# Interface substitutions in an antibody Fv directed at a PemK/MazF family toxin

The target is a type II toxin-antitoxin system PemK/MazF family toxin from Pseudonocardiales.

Target sequence: MIRRGEVWAYKPVIPRPGISTLRLIVSADALNAAEHLNHVLAVHILDQDLESELLAPRIGEHGWALVTTVERVVRSRLIEKVGEATSAEIAQVTNGLRVALALDPPPA

Starting Fv, with each chain numbered sequentially: VH: QVQLQQPGSELVRPGASVKLSCKASGYTFTKKYMHWVKQRPGQGLEWIGNIYPEDGVTNYNEKFKRKATLTVDTSSNTAYMELSSLTSEDSAVYFCTVKHVQYWGQGTSVTVSS VL: DVVMTQTPLSLPVSLGDQASISCRSSQSVLEILGLIFFHWYLQKPGQSPKLLIYKASNRASGVPDRFSGSGSGTDFTLKISRVEAEDLGVYFCSQLNKNRPTFGGGTKLEIK

Co-folded model of the target and the binder:
């Protein structure tokens, strides 16, 4: 099962040289487990630091998760799990998504 | 305000080692790559390598991989570069720089002299 | 590695002249979200490089508007509309593809 916070290799429909093929899974595990849906939600992991901890936090040695790239990803295009984000890294990405999508802040 | 403090000079003997320091302030030290750059007199700038302070992961220019060792002390917000087996070719100014090489320390002048 | 070639190596000028410095990279400089990872610096004797233009075209804080940067891909230009004495020194370009910076060899702006 694909889980939130996992880093996966992605097979693009149209390969582009120099474009990252790593994705960080950001959908809730309830959605990830609903395999009748052919997709999950992920963000792109870039290979370049954008100097924004809010919008593009670092994910270990994999790169930087640019939260404004959140998109649906077809499950069959996720080829191989290559790693996981830490709990702190997931929390940072979650905060960036909340801001980028204008969601309510977490409960106090 | 980003500040990188480096000692002004080091005089060392051939064959010895030296450990250069770079004390950082004005930003989140653990969350930015620290880069090191060499400049010999009358020559350009050479990238030595970088380190990510949170996890200590390093990347080196192959030319310097057996010359330089990068470390950090996150409790004091200080980055270090150790240069080993010093020769006259290591006489240079060594800079630390951060945030995509936008902010620079003042550099440490290393002189290797018998 | 990305090789940065600056021309000219030396640029003699009279005060008040226009100056133009070129930097060419051996590979396309990284551009993400319209951000071009390319910078210009001015270095005076005995000092560290000081940021002049960041992200190809943005003046750093305190840099006069007589400085302008332009370019993308492999070709970059720094222009000084009216050279002043404080502008003399060595100019460097840099690129930062994949967090591995490389630098041009420098251009010395000096009085004729």
């Amino acid at each position: 099962m694909i889980r939130r916070g996992e880093v996966w290799a992605y097979k693009p429909v149209i390969p582009r040289p120099g474009i990252s093929t790593l994705r960080l899974i950001v959908s809730a595990d309830a959605l990830n487990a609903a395999e009748h849906l052919n997709h999950v939600l992920a963000v792109h992991i870039l290979d370049q630091d954008l100097e924004s901890e809010l919008l593009a936090p670092r994910i270990g040695e994999h790169g930087w998760a640019l939260v404004t790239t959140v998109e649906r990803v077809v499950r069959s295009r996720l080829i191989e799990k290559v790693g996981e984000a830490t709990s702190a890294e997931i929390a940072q990405v979650t905060n960036g998504l909340r801001v980028a999508l204008a969601l309510d802040p977490p409960p106090a | 305000q980003v500040q990188l403090q480096q000692p002004g000079s080091e005089l060392v003997r051939p064959g010895a080692s030296v450990k250069l320091s770079c004390k950082a302030s004005g930003y989140t030290f653990t969350k930015k790559y620290m880069h090191w750059v060499k400049q010999r007199p009358g020559q350009g700038l050479e990238w030595i390598g970088n380190i990510y302070p949170e996890d200590g992961v390093t990347n080196y220019n192959e030319k310097f991989k057996r010359k330089a060792t990068l470390t950090v002390d996150t409790s004091s917000n200080t980055a270090y570069m150790e240069l080993s087996s010093l020769t006259s070719e290591d006489s240079a100014v060594y800079f630390c720089t951060v945030k995509h090489v936008q902010y620079w320390g003042q550099g440490t002048s290393v002189t290797v002299s018998s | 590695d990305v090789v940065m070639t600056q021309t000219p190596l030396s640029l003699p000028v009279s005060l008040g002249d226009q100056a133009s410095i070129s930097c060419r990279s051996s590979q396309s400089v990284l551009e993400i979200l319209g951000l071009i990872f390319f910078h210009w610096y001015l270095q005076k004797p005995g000092q560290s490089p000081k940021l002049l233009i960041y992200k190809a075209s943005n003046r750093a804080s305190g840099v006069p508007d007589r400085f302008s940067g332009s370019g993308s891909g492999t070709d970059f230009t720094l222009k000084i509309s009216r050279v002043e004495a404080e502008d003399l020194g060595v100019y460097f370009c840099s690129q930062l593809n994949k967090n591995r910076p490389t630098f041009g060899g420098g251009t010395k702006l000096e009085i004729k």

All structures and outcomes here come from computational prediction, and none has been measured.

1. The first mutant swaps L to I at light position 30, in CDR-L1, where the leucine rests against target Q48. Predicted binding is stronger, and this mutant becomes the running best. Isoleucine keeps the Q48 contact, while heavy Y33 settles against target R58 and light N99 loses a backbone hydrogen bond to Q48. These small shifts do not clearly explain the gain.

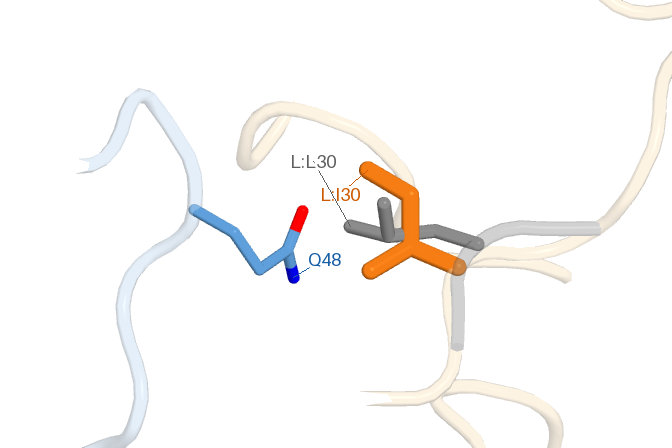
The L to I swap at light position 30 beside target Q48, with the old side chain gray, the new one orange and target residues blue. Each close-up shows one of several predicted models, with close polar atoms joined by dashes; only those that persist from model to model count as bonds in the text.

2. Two swaps are made together: D to S at heavy position 55, which forms a salt bridge with target R58, and L to T at light position 33, which touches target L66. The pair is predicted to be very harmful and is dropped. The model cannot place this mutant reliably. Serine lacks the charge and threonine offers less nonpolar surface, so either could be responsible.

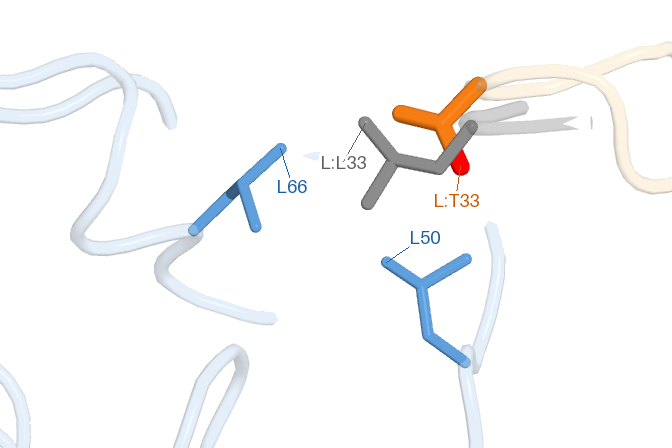
The L to T swap at light position 33, laid onto the earlier pose, with target L50 and L66.

3. This mutant combines Y to W at heavy position 33 with F to Y at light position 37. The tyrosine hydrogen-bonds to target R58 and lies against R58 and W64; the phenylalanine meets target Q48 and L50. Predicted binding is far weaker, and neither swap is kept. With no dependable structure, crowding by the larger ring or a hydroxyl beside nonpolar L50 can only be conjectured.

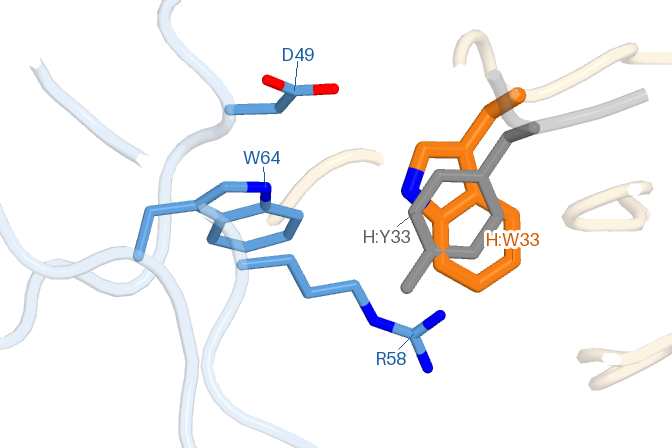
The Y to W swap at heavy position 33 with target D49, R58 and W64.

4. Y to K at heavy position 52, whose ring leans on target R58, is paired with K to W at light position 98, which makes a salt bridge to target D47 and a backbone hydrogen bond to Q48. Together they are predicted to diminish binding sharply and are discarded. The binding mode is uncertain, but charge offers a plausible reason: one swap sets a cation beside an arginine, and the other removes an aspartate's partner.

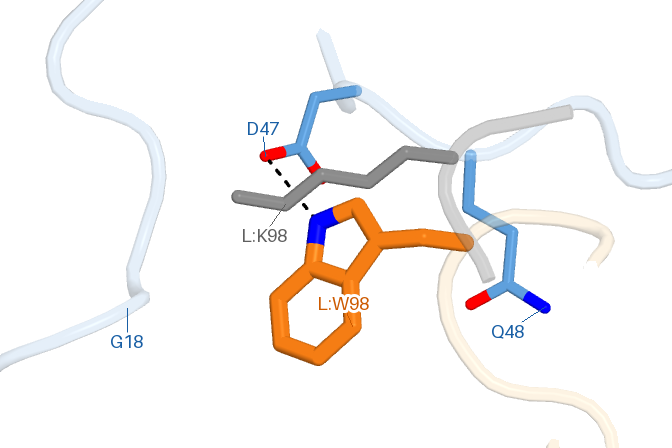
The K to W swap at light position 98 with target G18, D47 and Q48.

5. The swaps here are K to R at heavy position 99, which grazes target E51, and F to Q at light position 37, which contacts target Q48 and L50. They are predicted to be severely harmful, so the running best stands. No trustworthy complex emerges. Arginine preserves the charge, making the polar replacement beside L50 the more natural suspect, though the two effects cannot be separated.

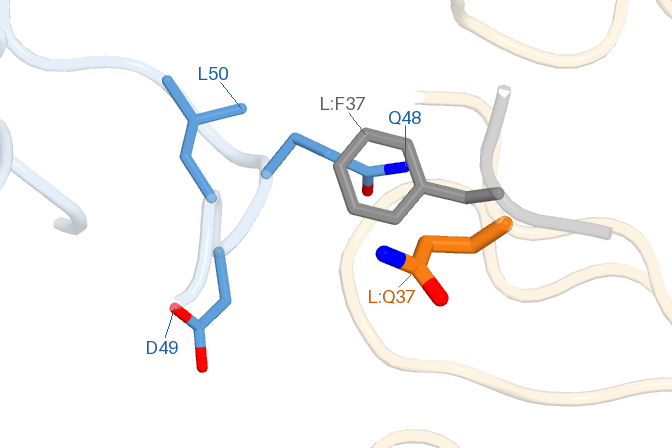
The F to Q swap at light position 37 with target Q48, D49 and L50.

6. In CDR-L3, K to Y at light position 98 accompanies N to Y at light position 99. The lysine engages target D47 and Q48, while the asparagine only skims target Q48, D49 and W64. Predicted binding is much weaker, and both swaps are abandoned. The model finds no convincing arrangement, perhaps because two bulky, neutral rings suit this acidic target loop poorly.

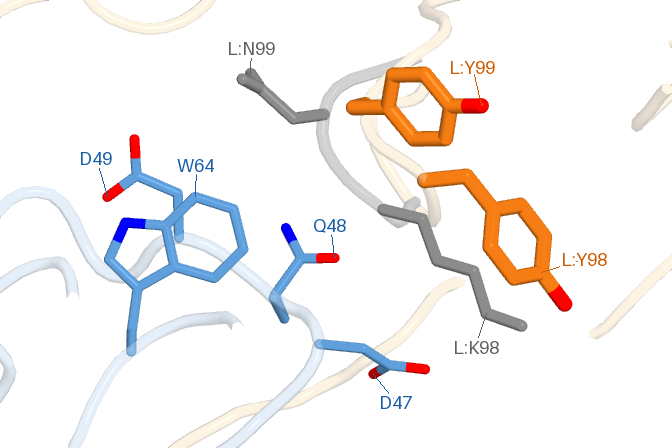
The tyrosine swaps at light positions 98 and 99, laid onto the earlier pose, with target D47, Q48, D49 and W64.

7. A single swap, N to I at light position 99, replaces the asparagine lying at the edge of target Q48, D49 and W64. It is predicted to be harmful and is not retained. Isoleucine makes a fuller contact with W64 but has no side-chain hydrogen-bonding group, which may matter beside a polar loop.

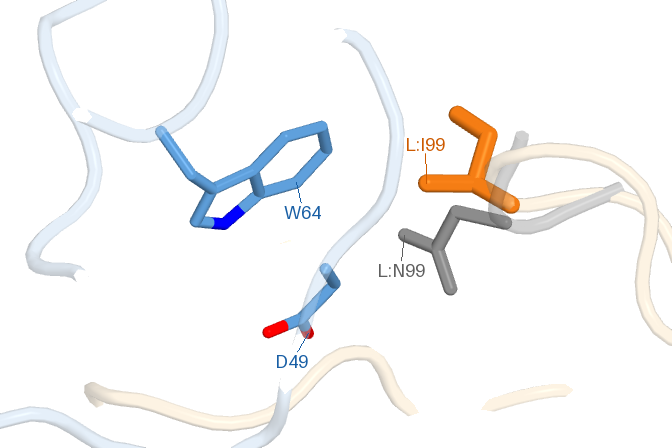
The N to I swap at light position 99 with target D49 and W64.

8. The heavy chain receives V to N at position 57, which sits against target E61, and K to Y at position 99, in marginal contact with target E51. This combination is predicted to diminish binding greatly, leaving the running best unchanged. Its placement is unreliable, so the loss of a positive charge near E51 is only one possible cause.

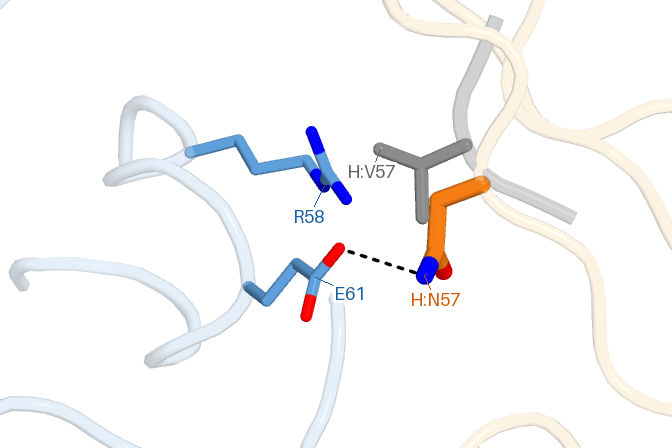
The V to N swap at heavy position 57 with target R58 and E61.

9. Two heavy-chain tyrosines change, Y to L at position 33 and Y to H at position 52. Both lie against target R58, and the first also hydrogen-bonds to it and touches target W64. The pair is predicted to boost binding and enters the running best. Leucine keeps the W64 contact, and histidine takes over the hydrogen bond to R58. Light N99 now touches W64 and hydrogen-bonds to the backbone of target D47 and D49. The smaller side chains may let the target loop sit closer, although neither swap can be credited alone.

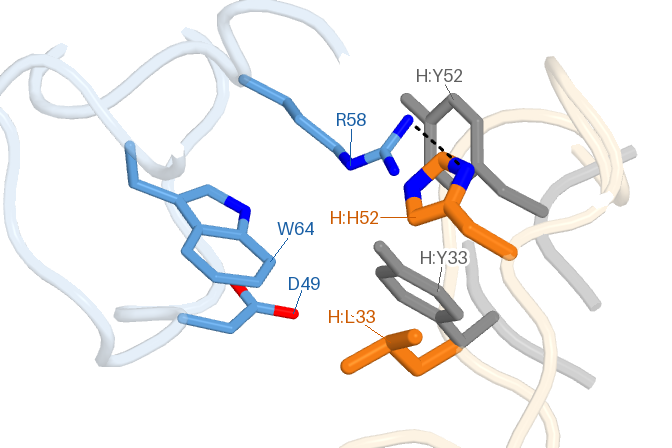
The Y to L and Y to H swaps at heavy positions 33 and 52 with target D49, R58 and W64.

10. The next swap is I to T at light position 30, where isoleucine now only brushes target Q48. It is predicted to be harmless but brings no gain, so isoleucine stays. Threonine makes the same faint contact, suggesting that polarity matters little for a short side chain here.

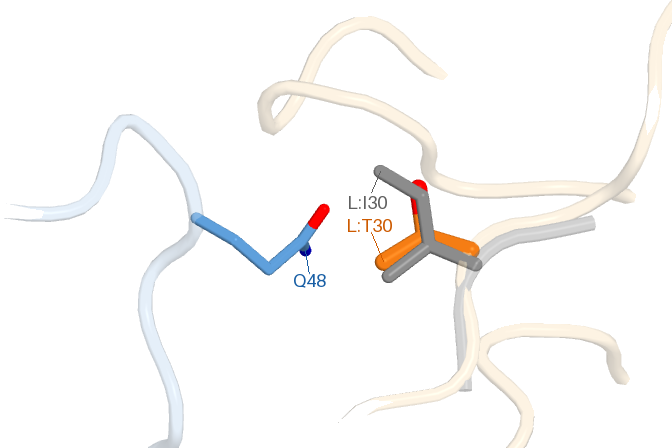
The I to T swap at light position 30 beside target Q48.

11. I to Y at light position 30, on the fringe of target Q48, is combined with L to V at light position 96, whose backbone hydrogen-bonds to Q48. Predicted binding is stronger, and both swaps are carried forward. Tyrosine lies more fully against Q48, valine preserves the backbone bond, and light N99 adds another. Salt bridges form from heavy E54 to target R58 and from light K55 to target E51. Heavy K32 loses its bridge to E51, and heavy H100 and light I32 release target L50 and Q48, respectively. The gain may reflect this wider rearrangement as well as the ring's longer reach.

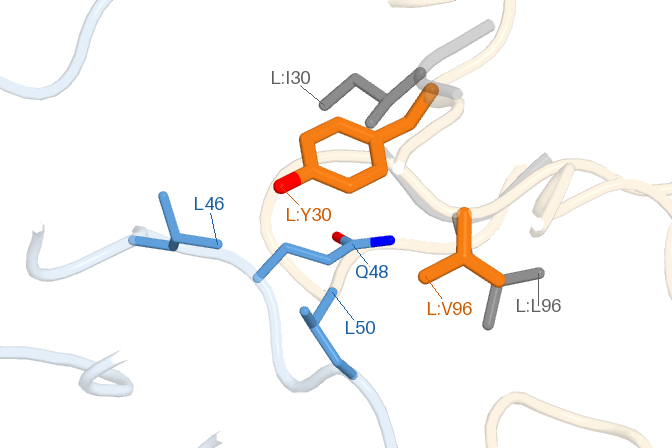
The I to Y and L to V swaps at light positions 30 and 96 with target L46, Q48 and L50.

12. This mutant carries L to Y at heavy position 33, which contacts target W64, and N to Q at light position 97, which scarcely reaches target Q48. The swaps are predicted to be harmful and are set aside. Both positions keep their contacts, but tyrosine does not recover its earlier bond to target R58. Light Y30 gains a hydrogen bond to target D47, while light K55 loses its salt bridge to E51. Extra bulk at either site may displace the interface.

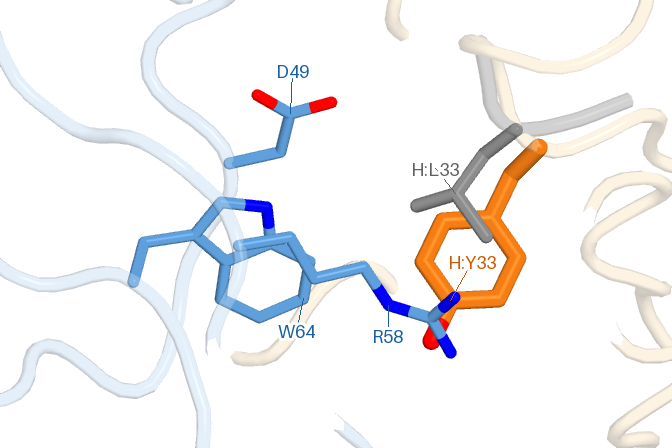
The L to Y swap at heavy position 33 with target D49, R58 and W64.

13. K to E at heavy position 32, loosely adjoining target E51, comes with I to Y at light position 32, which rests on target L50. Predicted binding is weaker, and the running best is retained. Tyrosine spreads across target L46, L50 and L66, although light L33 loses L66 and heavy K99 loses E51. The new glutamate lies near target D49, and heavy E54 approaches target E89, so repulsion may outweigh the added nonpolar contact.

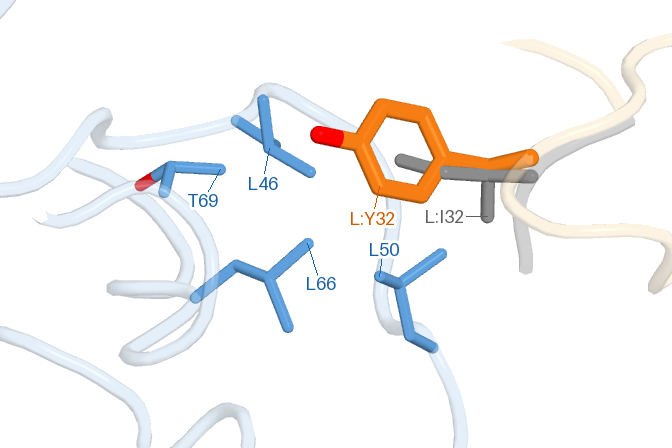
The I to Y swap at light position 32 with target L46, L50, L66 and T69.

14. Position 99 changes in both chains, K to N in the heavy and N to Q in the light. The lysine contacts target E51; the asparagine touches target Q48 and W64 and hydrogen-bonds with D47, Q48 and D49. The pair is predicted to be strongly harmful and is rejected. Heavy N99 hardly reaches E51, and light Q99 lies against D49 and W64 without any of those hydrogen bonds. The heavy E54 bridge to target R58 also disappears. New bonds from heavy H100 to E51 and light Y30 to D47 apparently cannot offset the lost charge and network.

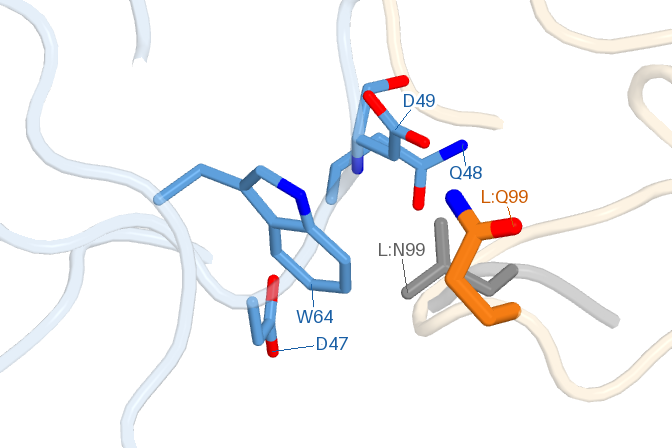
The N to Q swap at light position 99 with target D47, Q48, D49 and W64.

15. L to I at heavy position 33, against target W64, is tested with H to V at heavy position 52, which touches and hydrogen-bonds to target R58. Predicted binding is essentially unchanged, and the running best stays. Isoleucine contacts both W64 and target D49. Valine still touches R58, but the hydrogen bond and the heavy E54 salt bridge are gone. Those two interactions therefore seem dispensable, at least with this alternative packing.

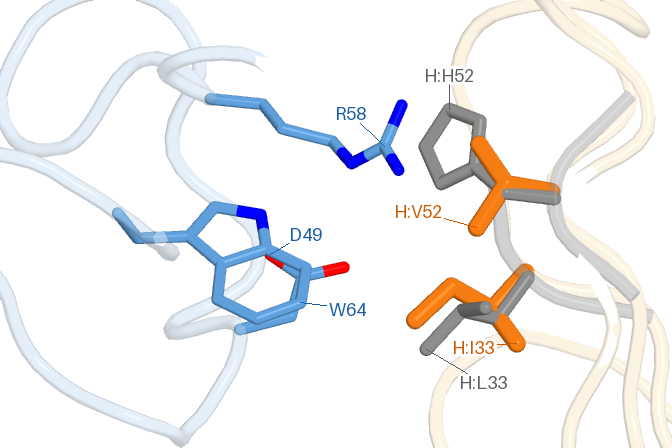
The L to I and H to V swaps at heavy positions 33 and 52 with target D49, R58 and W64.

16. The light chain takes Y to L at position 30, which lies on target Q48, and K to Q at position 98, which touches target D47 and bonds to Q48 through its backbone. They are predicted to diminish binding heavily and are not adopted. The local contacts survive, and glutamine adds a hydrogen bond to D47. However, heavy E54 and light K55 lose their salt bridges to target R58 and E51, which may contribute to the decline.

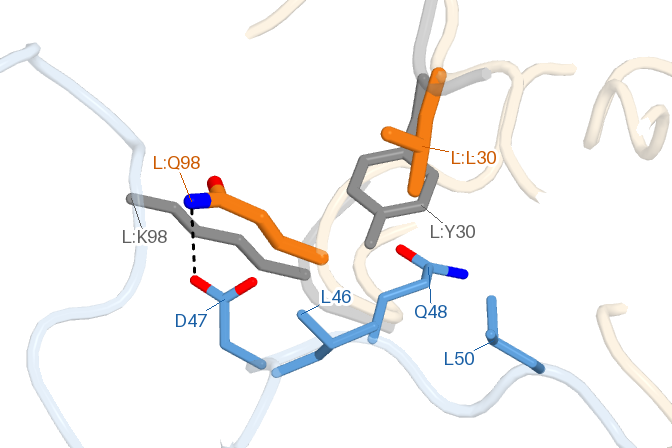
The Y to L and K to Q swaps at light positions 30 and 98 with target L46, D47, Q48 and L50.

17. K to Q at light position 98 is now made alone, replacing the lysine that meets target D47 and Q48. Predicted binding is weaker, so lysine remains. Glutamine and light Y30 both hydrogen-bond to D47, but the same two salt bridges are lost, as is the light N99 backbone bond to Q48. A neutral amide seems a poor substitute for a cation beside this acidic loop. The milder loss than in the preceding mutant also suggests that tyrosine outperforms leucine at light position 30 in this background.

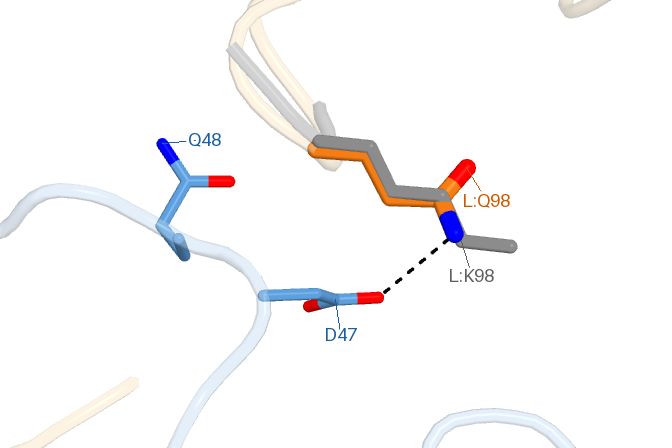
The K to Q swap at light position 98 with target D47 and Q48.

18. F to I at light position 37, which contacts target L50, is joined by K to R at light position 98, beside target D47 and Q48. The pair is predicted to be harmful and is left out. Arginine keeps the lysine's contacts and forms a salt bridge to D47. Isoleucine touches Q48 instead of L50, light L35 moves against L50, and light K55 loses its bridge to target E51. Removing the phenyl ring may be the cost, but arginine's own effect is unresolved.

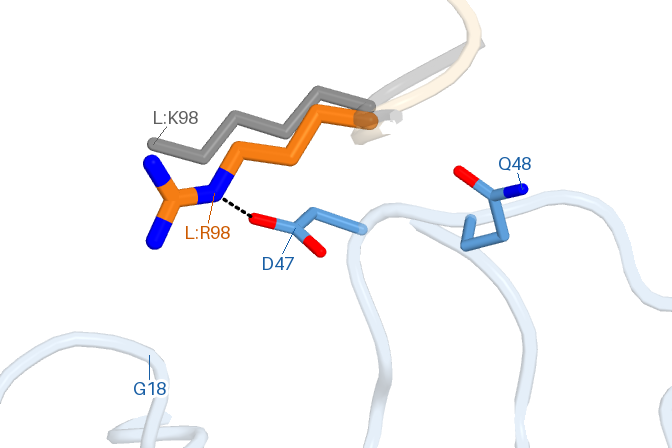
The K to R swap at light position 98 with target G18, D47 and Q48.

The best design overall is mutant 11, with heavy L33 and H52 and light Y30 and V96. Its modelled interface is confident, and its predicted binding is far stronger than that of the starting Fv.

Final sequence: VH: QVQLQQPGSELVRPGASVKLSCKASGYTFTKKLMHWVKQRPGQGLEWIGNIHPEDGVTNYNEKFKRKATLTVDTSSNTAYMELSSLTSEDSAVYFCTVKHVQYWGQGTSVTVSS VL: DVVMTQTPLSLPVSLGDQASISCRSSQSVYEILGLIFFHWYLQKPGQSPKLLIYKASNRASGVPDRFSGSGSGTDFTLKISRVEAEDLGVYFCSQVNKNRPTFGGGTKLEIK

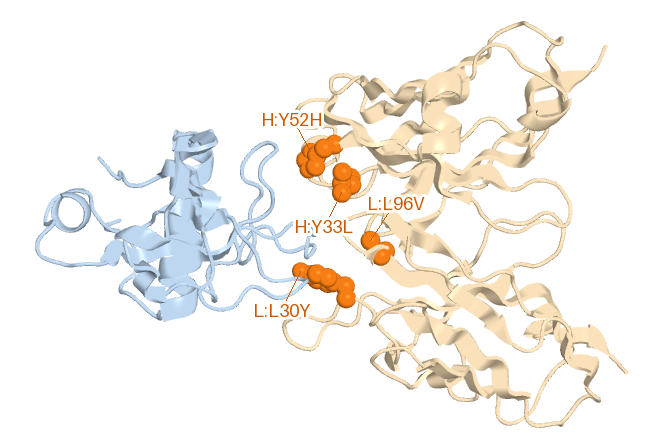
The final complex, with the target pale blue, the binder pale orange and the side chains that differ from the start as orange spheres.

The predictions favor a binder that grips target residues D47 to E51 through hydrogen bonds while covering the nearby nonpolar side chains. CDR-L3 supplies most of these bonds, with backbone contacts to target Q48 from light positions 96, 98 and 99, and heavy H100 adds a bond to the backbone of target D49. Light position 98 favors a positive charge, with lysine the supported choice, and light position 99 favors the short amide of asparagine. Tyrosine at light position 30 covers Q48, while light I32, L33 and F37 provide nonpolar surface for target L50 and L66.

On the heavy chain, the predictions favor leucine or isoleucine at position 33 against target W64, paired with a compact histidine or valine at position 52 against target R58. Heavy D55 and E54 offer negative charge to R58, and heavy K99 and light K55 offer positive charge to target E51. The changes to avoid are neutralizing light K98 and replacing light N99. Added negative charge near target D49, aromatic bulk at heavy position 33, and replacement of light F37 or heavy K99 or D55 also appear unfavorable, though each was seen only alongside another swap.